The target was a plasmid stabilization protein from Verrucomicrobiaceae.

Target sequence, possibly one domain of the protein: MTVHVLRSAHEDILKAARFYEKQEKGLGERVIAFLETEVMKLGETAGIHPVHRGFYRAVVQGAFPYYLIYYTVDSKGVHVRAILDHRRNPSKIRRRLRDV

Starting nanobody, numbered sequentially along the chain: QVQLVESGGGLVQAGGSLRLSCAASGRLIGVVYMGWFRQAQGKEREFVATIYWLSDDTYYTNSVKGRFTISRDDATNTVYLQMNSLKPEDTAIYYCAAGRASRGGNVDSESNYNYWGQGTQVTVSS

Predicted starting complex, target first:
């Protein structure tokens, strides 16, 4: 399936990368590479993840295991709508999902 | 793929100003540098300016420092080059370029930029 990263999810990736870049020069680029790989895997694994609040939710494993990828699937492919740190306040996560 | 579309070029008198825009679209995940190169007639293409999207760091070639300012708009994935105090030697085709993560290369090297626009002409008359 084709994977579409919506502007909201791209902004989430930039926020994550900028956060890590402040911690250590170059770490933001590692996070981007990692999240890009995880997002692109959805082209083959879409639809296998549990549904939460109307979205499929993939729990990321690996080097940065802090992220939840929220996506939908339709005839045009996989639509990645949010990439959120699951350590954040759950009410903030719910609020973000209403907007995407 | 990434598409880059430049605009804002034109003819201007020496001492004048122009603002170039470069709108990026397509698969932008992993693009971390966006900037400008220019090529004057009969010369090799040269670096002008770039911005790093992860830290707001900006880089300029020496001949434009203090005159040109690069900036970005995250909401529209657009990079701007504000060119003030233009000189005839600034006359060139200006190319927008975008690069994925660098692995130790210089930000002013063409080899670190994976995507290129078609270019926009800037002509500075005396």
């Amino acid at each position: 399936m084709t994977v579409h990263v919506l502007r909201s999810a791209h902004e989430d990736i930039l926020k994550a990368a900028r956060f890590y870049e402040k911690q250590e020069k170059g770490l933001g680029e590692r996070v981007i590479a990692f999240l890009e790989t995880e997002v692109m895997k959805l082209g083959e694994t879409a639809g296998i993840h549990p549904v939460h609040r109307g979205f499929y939710r993939a729990v990321v494993q690996g080097a940065f295991p802090y992220y939840l990828i929220y996506y939908t699937v339709d005839s045009k492919g996989v639509h990645v709508r949010a990439i959120l740190d699951h350590r954040r306040n759950p009410s903030k996560i719910r609020r973000r999902l209403r907007d995407v | 793929q990434v598409q880059l579309v430049e605009s804002g070029g034109g003819l201007v008198q020496a001492g004048g100003s122009l603002r170039l825009s470069c709108a990026a679209s397509g698969r932008l995940i992993g693009v971390v540098y966006m900037g400008w190169f220019r090529q004057a007639q009969g010369k090799e293409r040269e670096f002008v300016a770039t911005i790093y999207w992860l830290s707001d760091d900006t880089y300029y070639t020496n001949s434009v420092k203090g005159r040109f300012t690069i900036s970005r708009d995250d909401a529209t994935n657009t990079v701007y080059l504000q060119m003030n105090s233009l000189k005839p030697e600034d006359t060139a085709i200006y190319y927008c370029a975008a690069g994925r993560a660098s692995r130790g290369g210089n930000v002013d090297s063409e080899s670190n930029y994976n995507y290129w626009g078609q270019g926009t002409q800037v002509t500075v008359s005396s």

All structures and changes in binding described here were computed, and none was measured at the bench.

## Round 1: L54H and R103L

With L54H and R103L, the modelled interface deteriorated sharply. Binder Leu54, in CDR2, had nestled among the target's helical residues Ala17, Glu21, Gly28, Glu29 and Ile32, while Arg103 in CDR3 had no stable partner. The variant could not be placed reliably. Polar histidine may have suited the leucine's site poorly, though the two substitutions were not separated.

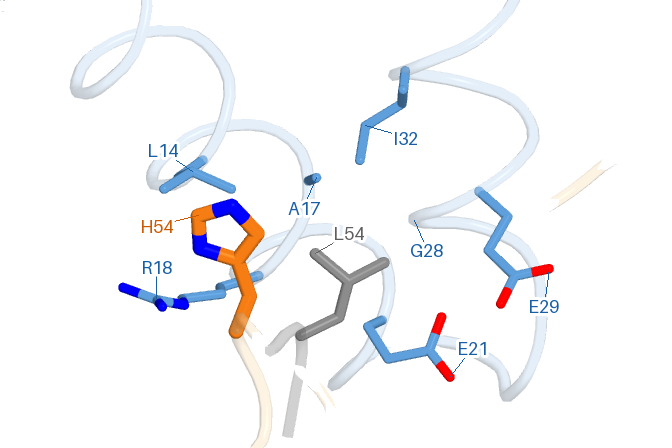
L54H overlaid on the parent's pose near target Ala17, Glu21, Glu29 and Ile32, with the old side chain gray, the new one orange and target residues blue. These views use one predicted model apiece and draw its polar contacts as dashes; the description keeps to bonds found in a majority of the models.

## Round 2: Y52W

Y52W was predicted to weaken binding greatly. The binder's Tyr52, also in CDR2, had rested against target Glu29 and hydrogen-bonded to it; with tryptophan, no dependable pose emerged. The larger ring lacks tyrosine's hydroxyl and probably could not reproduce that fit.

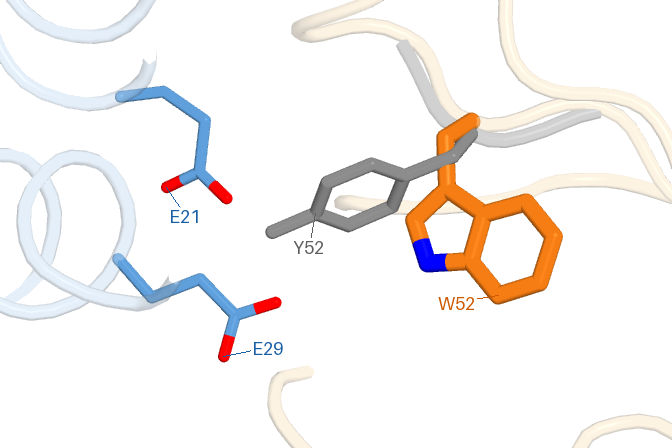
Y52W overlaid on the parent's pose, with target Glu21 and Glu29.

## Round 3: A101P and S109L

The CDR3 pair A101P and S109L made the nanobody less likely to bind, by the model. Binder Ala101 had leaned on target Glu29, a contact proline did not keep. Position 109 engaged the target as neither serine nor leucine. Proline restricts the backbone and may have reshaped the loop, but its effect was not isolated.

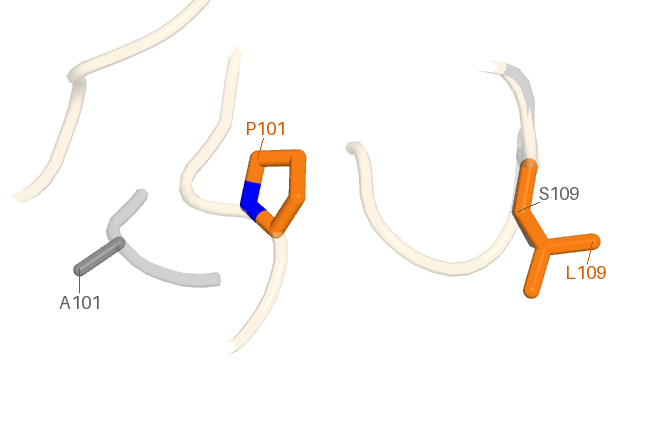
A101P and S109L, with the old binder overlaid on the new pose and no target residue near enough to draw.

## Round 4: G30K and Y52R

Under G30K and Y52R, the modelled interface deteriorated. In the binder's CDR1, Gly30 had only grazed target Ile32 and Glu36. Lys30 formed a salt bridge with Glu36, and Arg52 formed one with target Glu29 in place of the tyrosine's hydrogen bond and packing.

Meanwhile, CDR1 rearranged around target His10, binder Leu54 lost target Ile32, and binder Ala75 lost a backbone hydrogen bond to target Arg7. Complementary charges apparently did not make up for the disturbed fit.

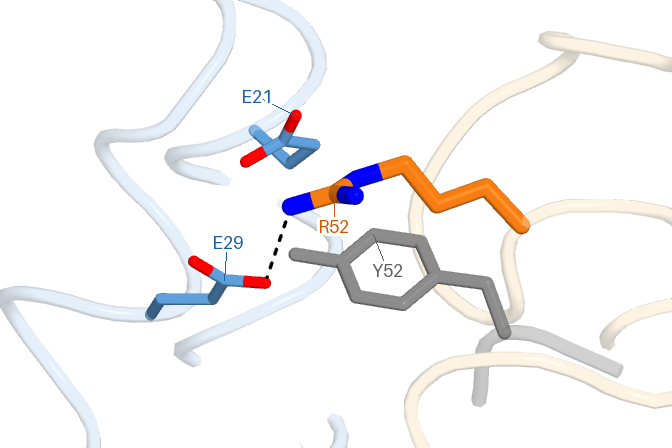
Y52R beside target Glu21 and Glu29.

## Round 5: V32H

V32H was predicted to weaken binding. Binder Val32, in CDR1, had just brushed target Glu29 and Ile32. Histidine pressed more fully against Glu29, but the pose shifted: despite some new contacts, binder Tyr52 lost its packing against Glu29, as did binder Ile29 against target Glu36. The larger side chain seemed to gain its contact at its neighbours' expense.

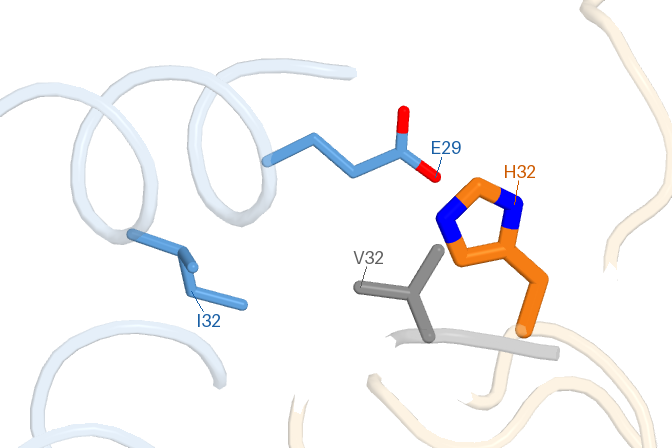
V32H beside target Glu29 and Ile32.

## Round 6: R27V and L54I

By the model, R27V with L54I was less likely to bind. The binder's Arg27, in CDR1, had formed a salt bridge with target Glu36, whereas valine only skimmed target Val3 and Met40. Ile54 kept the leucine's partners and added packing and a backbone hydrogen bond with target Arg18, but binder Asp74 lost its salt bridge to that arginine. The lost charge pairs may have mattered, though neither substitution could be blamed individually.

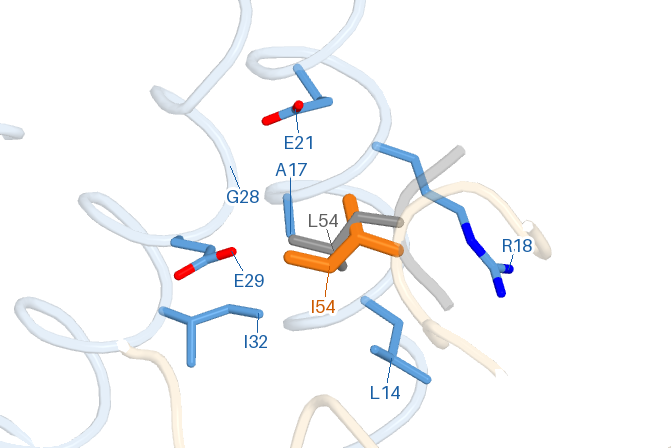
L54I among target Ala17, Arg18, Glu21, Glu29 and Ile32.

## Round 7: R100F

The modelled interface deteriorated with R100F. Binder Arg100, in CDR3, had formed a salt bridge with target Glu36, and phenylalanine found no lasting contact to replace it. As this substitution came alone, it suggested that a positive charge facing Glu36 was useful here.

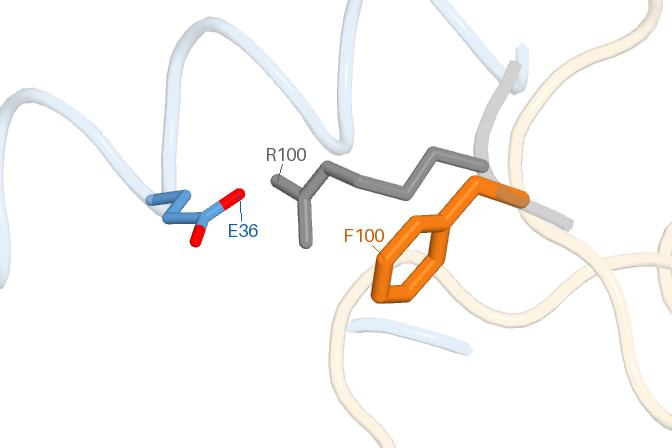
R100F beside target Glu36.

## Round 8: W53F and A101Y

W53F and A101Y were together predicted to strengthen binding. In the binder's CDR2, Phe53 kept the tryptophan's backbone hydrogen bond to target Arg18 but gave up its contact with target Leu14. Where binder Ala101 had reached only target Glu29, Tyr101 lay across Glu29, Ile32 and Ala33 and hydrogen-bonded to Glu36. Binder Leu28 also gained a backbone hydrogen bond to target His10, and binder Ile29 reached target Val39.

Tyrosine offers a flat surface with a polar tip, a plausible match for this partly nonpolar, partly acidic helix, although the credit belonged to the pair. The variant became the parent sequence.

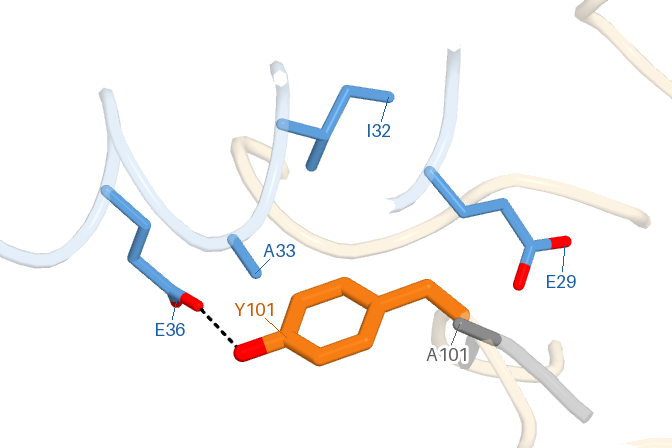
A101Y beside target Glu29, Ile32, Ala33 and Glu36.

## Round 9: V32S

V32S left the nanobody far less likely to bind, by the model, and with no trustworthy pose. Binder Val32's light contact with target Glu29 and Ile32 hardly explained so large an effect. Since histidine had also fared poorly, valine's compact, nonpolar shape may have helped support the binding loops.

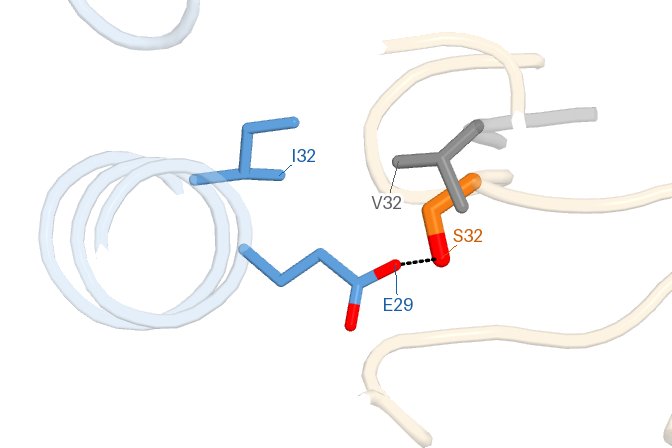
V32S beside target Glu29 and Ile32.

## Round 10: L28Y and G99K

With L28Y and G99K, the modelled interface improved. Binder Tyr28, like the leucine before it, lay against target His10 and made a backbone hydrogen bond to it. Position 99, in CDR3, had no consistent partner before or after.

The gains appeared elsewhere in CDR1: binder Arg27 hydrogen-bonded to the backbone of target Val3, and both it and binder Ile29 met target Val5. The loop may have settled better against the target's strand, but which substitution caused this was unclear. Both entered the parent sequence.

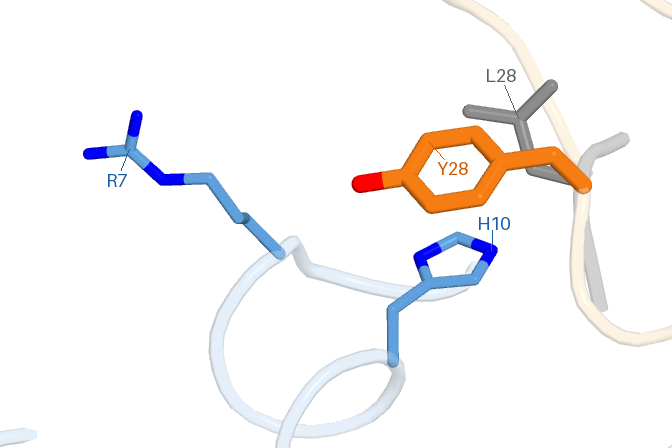
L28Y beside target Arg7 and His10.

## Round 11: Y52F and L54S

A large loss of binding was predicted for Y52F with L54S, and the model found no convincing pose. Phenylalanine removed the hydroxyl suited to binder Tyr52's hydrogen bond with target Glu29. Serine removed most of the nonpolar bulk that binder Leu54 had placed between target Ala17 and Ile32. Either loss could have been responsible.

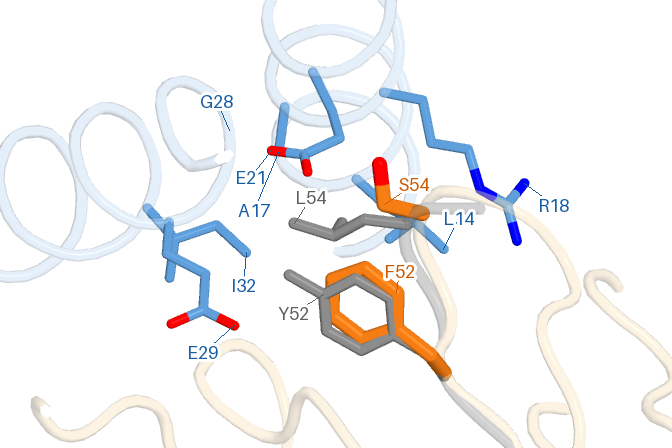
L54S and Y52F overlaid on the parent's pose, with target Ala17, Glu21, Glu29 and Ile32.

## Round 12: Y52H and L54N

Y52H and L54N made the modelled interface deteriorate severely. The nanobody adopted a different pose, in which both residues had left target Glu29. Binder His52 only brushed target Leu14, while binder Asn54 lay against target Glu11 and Leu14 and made a backbone hydrogen bond to Arg7. This suggested that the original tyrosine and leucine had helped fix where the nanobody sat.

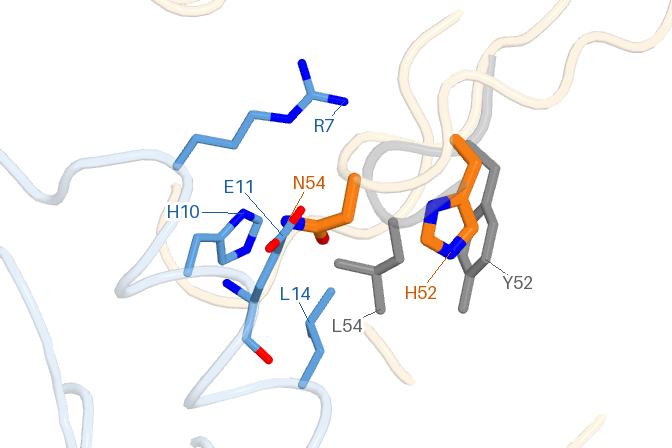
L54N and Y52H, with the old binder overlaid on the new pose, near target Arg7, His10, Glu11 and Leu14.

## Round 13: R27L

R27L left predicted binding essentially unchanged. Binder Arg27 now lay against target Val5 and Met40, and leucine kept those contacts while losing the hydrogen bond to the backbone of target Val3. In this pose, the nonpolar stretch of the arginine probably mattered more than its charge. The parent sequence kept Arg27.

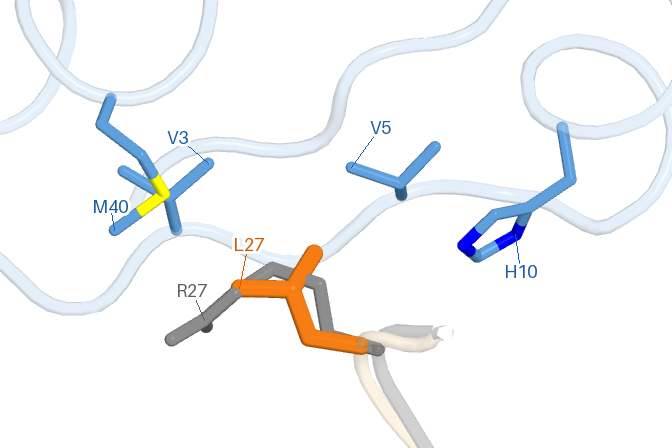
R27L among target Val3, Val5, His10 and Met40.

## Round 14: F53Y and L54F

The combination of F53Y and L54F was much less likely to bind, by the model. Binder Tyr53 kept the backbone hydrogen bond to target Arg18 and added contact with Leu14. Binder Phe54 retained the leucine's partners and reached both of those target residues too.

In CDR1, however, Arg27 lost target Val3 and Val5, and Tyr28 lost its hydrogen bond to target His10. Extra bulk in CDR2 may have levered the other loop out of position.

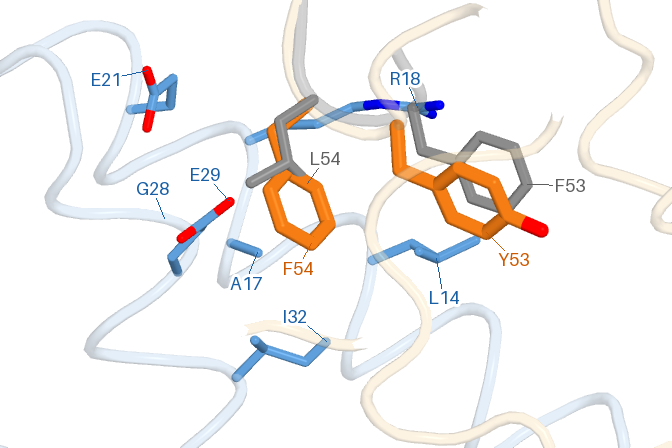
L54F and F53Y among target Leu14, Ala17, Arg18, Glu21, Glu29 and Ile32.

## Round 15: G30A

The modelled interface held steady with G30A. Like glycine, binder Ala30 made only glancing contact with target Ile32 and Glu36, although binder Ile29 gained a backbone hydrogen bond to target His10. There seemed to be room for a methyl group but little reward for it, and the parent sequence retained glycine.

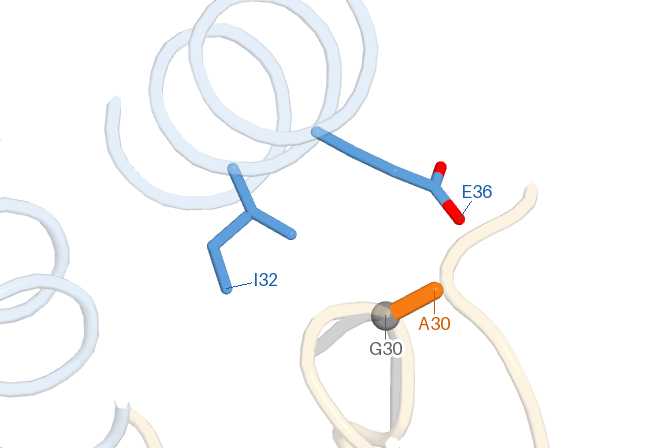
G30A beside target Ile32 and Glu36.

## Round 16: G30F and Y101S

G30F with Y101S was predicted to weaken binding substantially. Binder Phe30 gained contact with target Glu36, but Ser101 lost the tyrosine's hydrogen bond to that glutamate and its contact with target Ala33, and scarcely reached Glu29 and Ile32. Binder Arg27 again left the target's strand, and Tyr28 lost its hydrogen bond to target His10. The result fitted an important role for Tyr101, though crowding at position 30 could also have contributed.

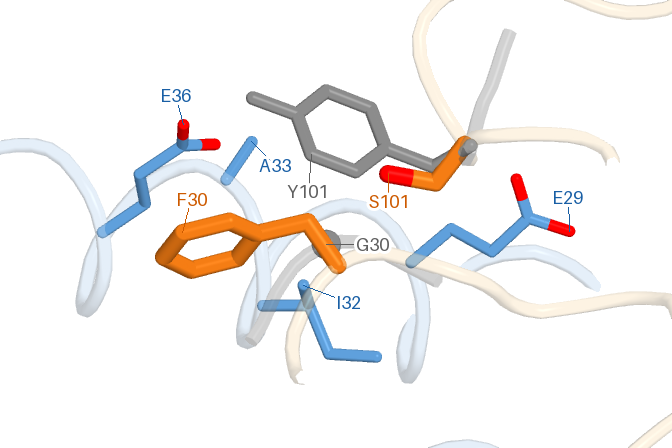
Y101S and G30F beside target Glu29, Ile32, Ala33 and Glu36.

## Round 17: F53G

F53G made the nanobody about as likely to bind as before, by the model. Binder Gly53 preserved the backbone hydrogen bond to target Arg18. Binder Asp74 gained contact with target Leu14, while binder Ile29 lost contact with target His10. The aromatic ring thus appeared dispensable, although the parent sequence stayed unchanged.

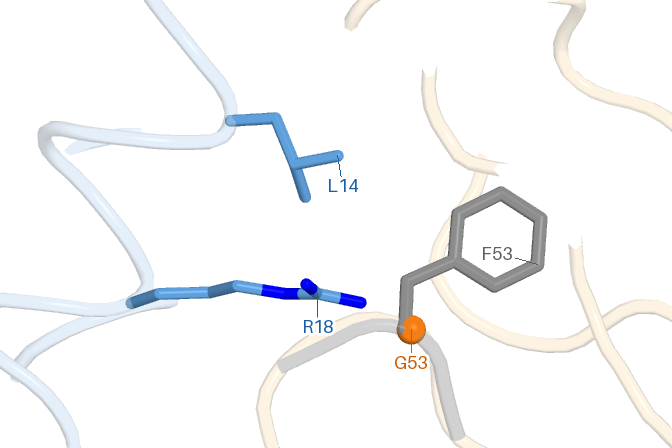
F53G beside target Leu14 and Arg18.

## Round 18: F53L

F53L improved the modelled interface. Binder Leu53 made the same backbone hydrogen bond to target Arg18 as phenylalanine had, and binder Ile29 lost its contact with target His10. These contacts did not explain the gain; leucine may simply have suited the loop's shape better than a ring or no side chain. It was carried into the parent sequence.

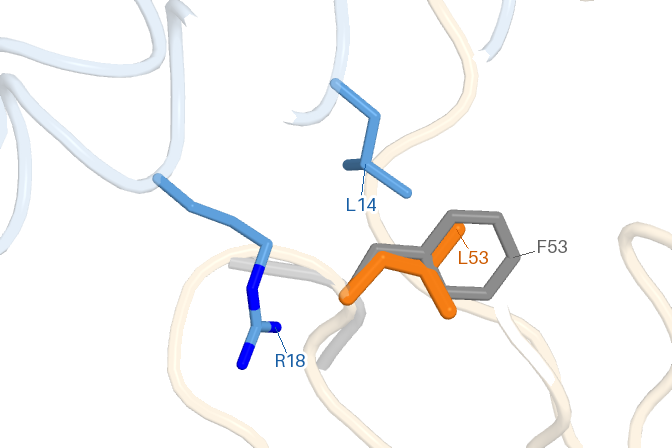
F53L beside target Leu14 and Arg18.

## Round 19: V32F and L54Y

With V32F and L54Y, predicted binding weakened drastically, and the variant had no reliable pose. Binder Val32 had by then rested against target Glu29, and Leu54 still occupied its site between target Ala17 and Ile32. Aromatic rings at both positions may have overfilled this region, though their effects could not be separated.

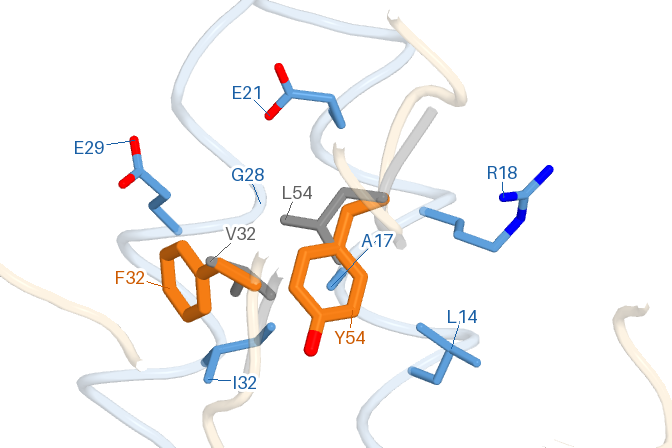
L54Y and V32F overlaid on the parent's pose, with target Ala17, Glu21, Glu29 and Ile32.

## The design and its target

The best design came from round 18 and differed from the start by L28Y, W53L, G99K and A101Y. Its interface was modelled with confidence, and it was predicted to bind far better than the starting nanobody.

Final sequence: QVQLVESGGGLVQAGGSLRLSCAASGRYIGVVYMGWFRQAQGKEREFVATIYLLSDDTYYTNSVKGRFTISRDDATNTVYLQMNSLKPEDTAIYYCAAKRYSRGGNVDSESNYNYWGQGTQVTVSS

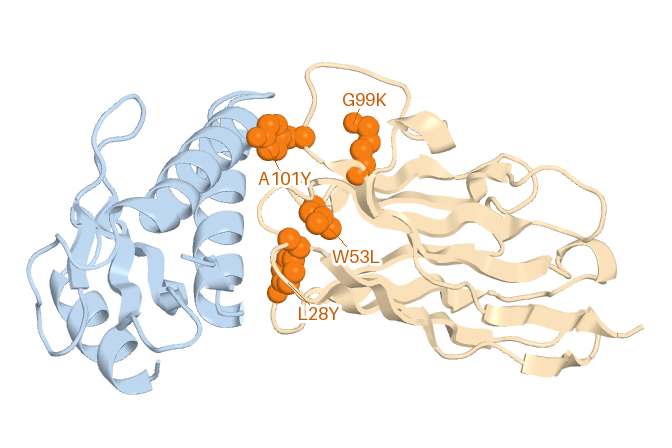
The whole final complex, with the target pale blue, the binder pale orange and side chains that differ from the start shown as orange spheres.

The predictions favored a close fit around target Glu29 and Ile32, built from binder Tyr52 for packing and hydrogen bonding, a compact nonpolar Val32, and a medium-sized aliphatic Leu54. Every variant that changed these positions fared worse, although position 54 was never changed alone. Along the same helix, the model favored Tyr101 spanning the surface and a positive Arg100 facing target Glu36.

In CDR1, the favored arrangement placed binder Tyr28 against target His10 and binder Ile29 against target Val5, Ile13, Glu36 and Val39. Position 27 accepted arginine or leucine beside target Val5 and Met40, and position 30 accepted glycine or alanine. Binder position 53 held target Arg18 through a backbone hydrogen bond, with leucine the preferred side chain, and binder Asp56 formed a salt bridge with the same arginine in the final model.

The predictions argued against polar or aromatic replacements at binder positions 32 and 54, against giving up Tyr52, Arg100 or Tyr101, and against adding bulk or charge pairs that dislodged contacts elsewhere.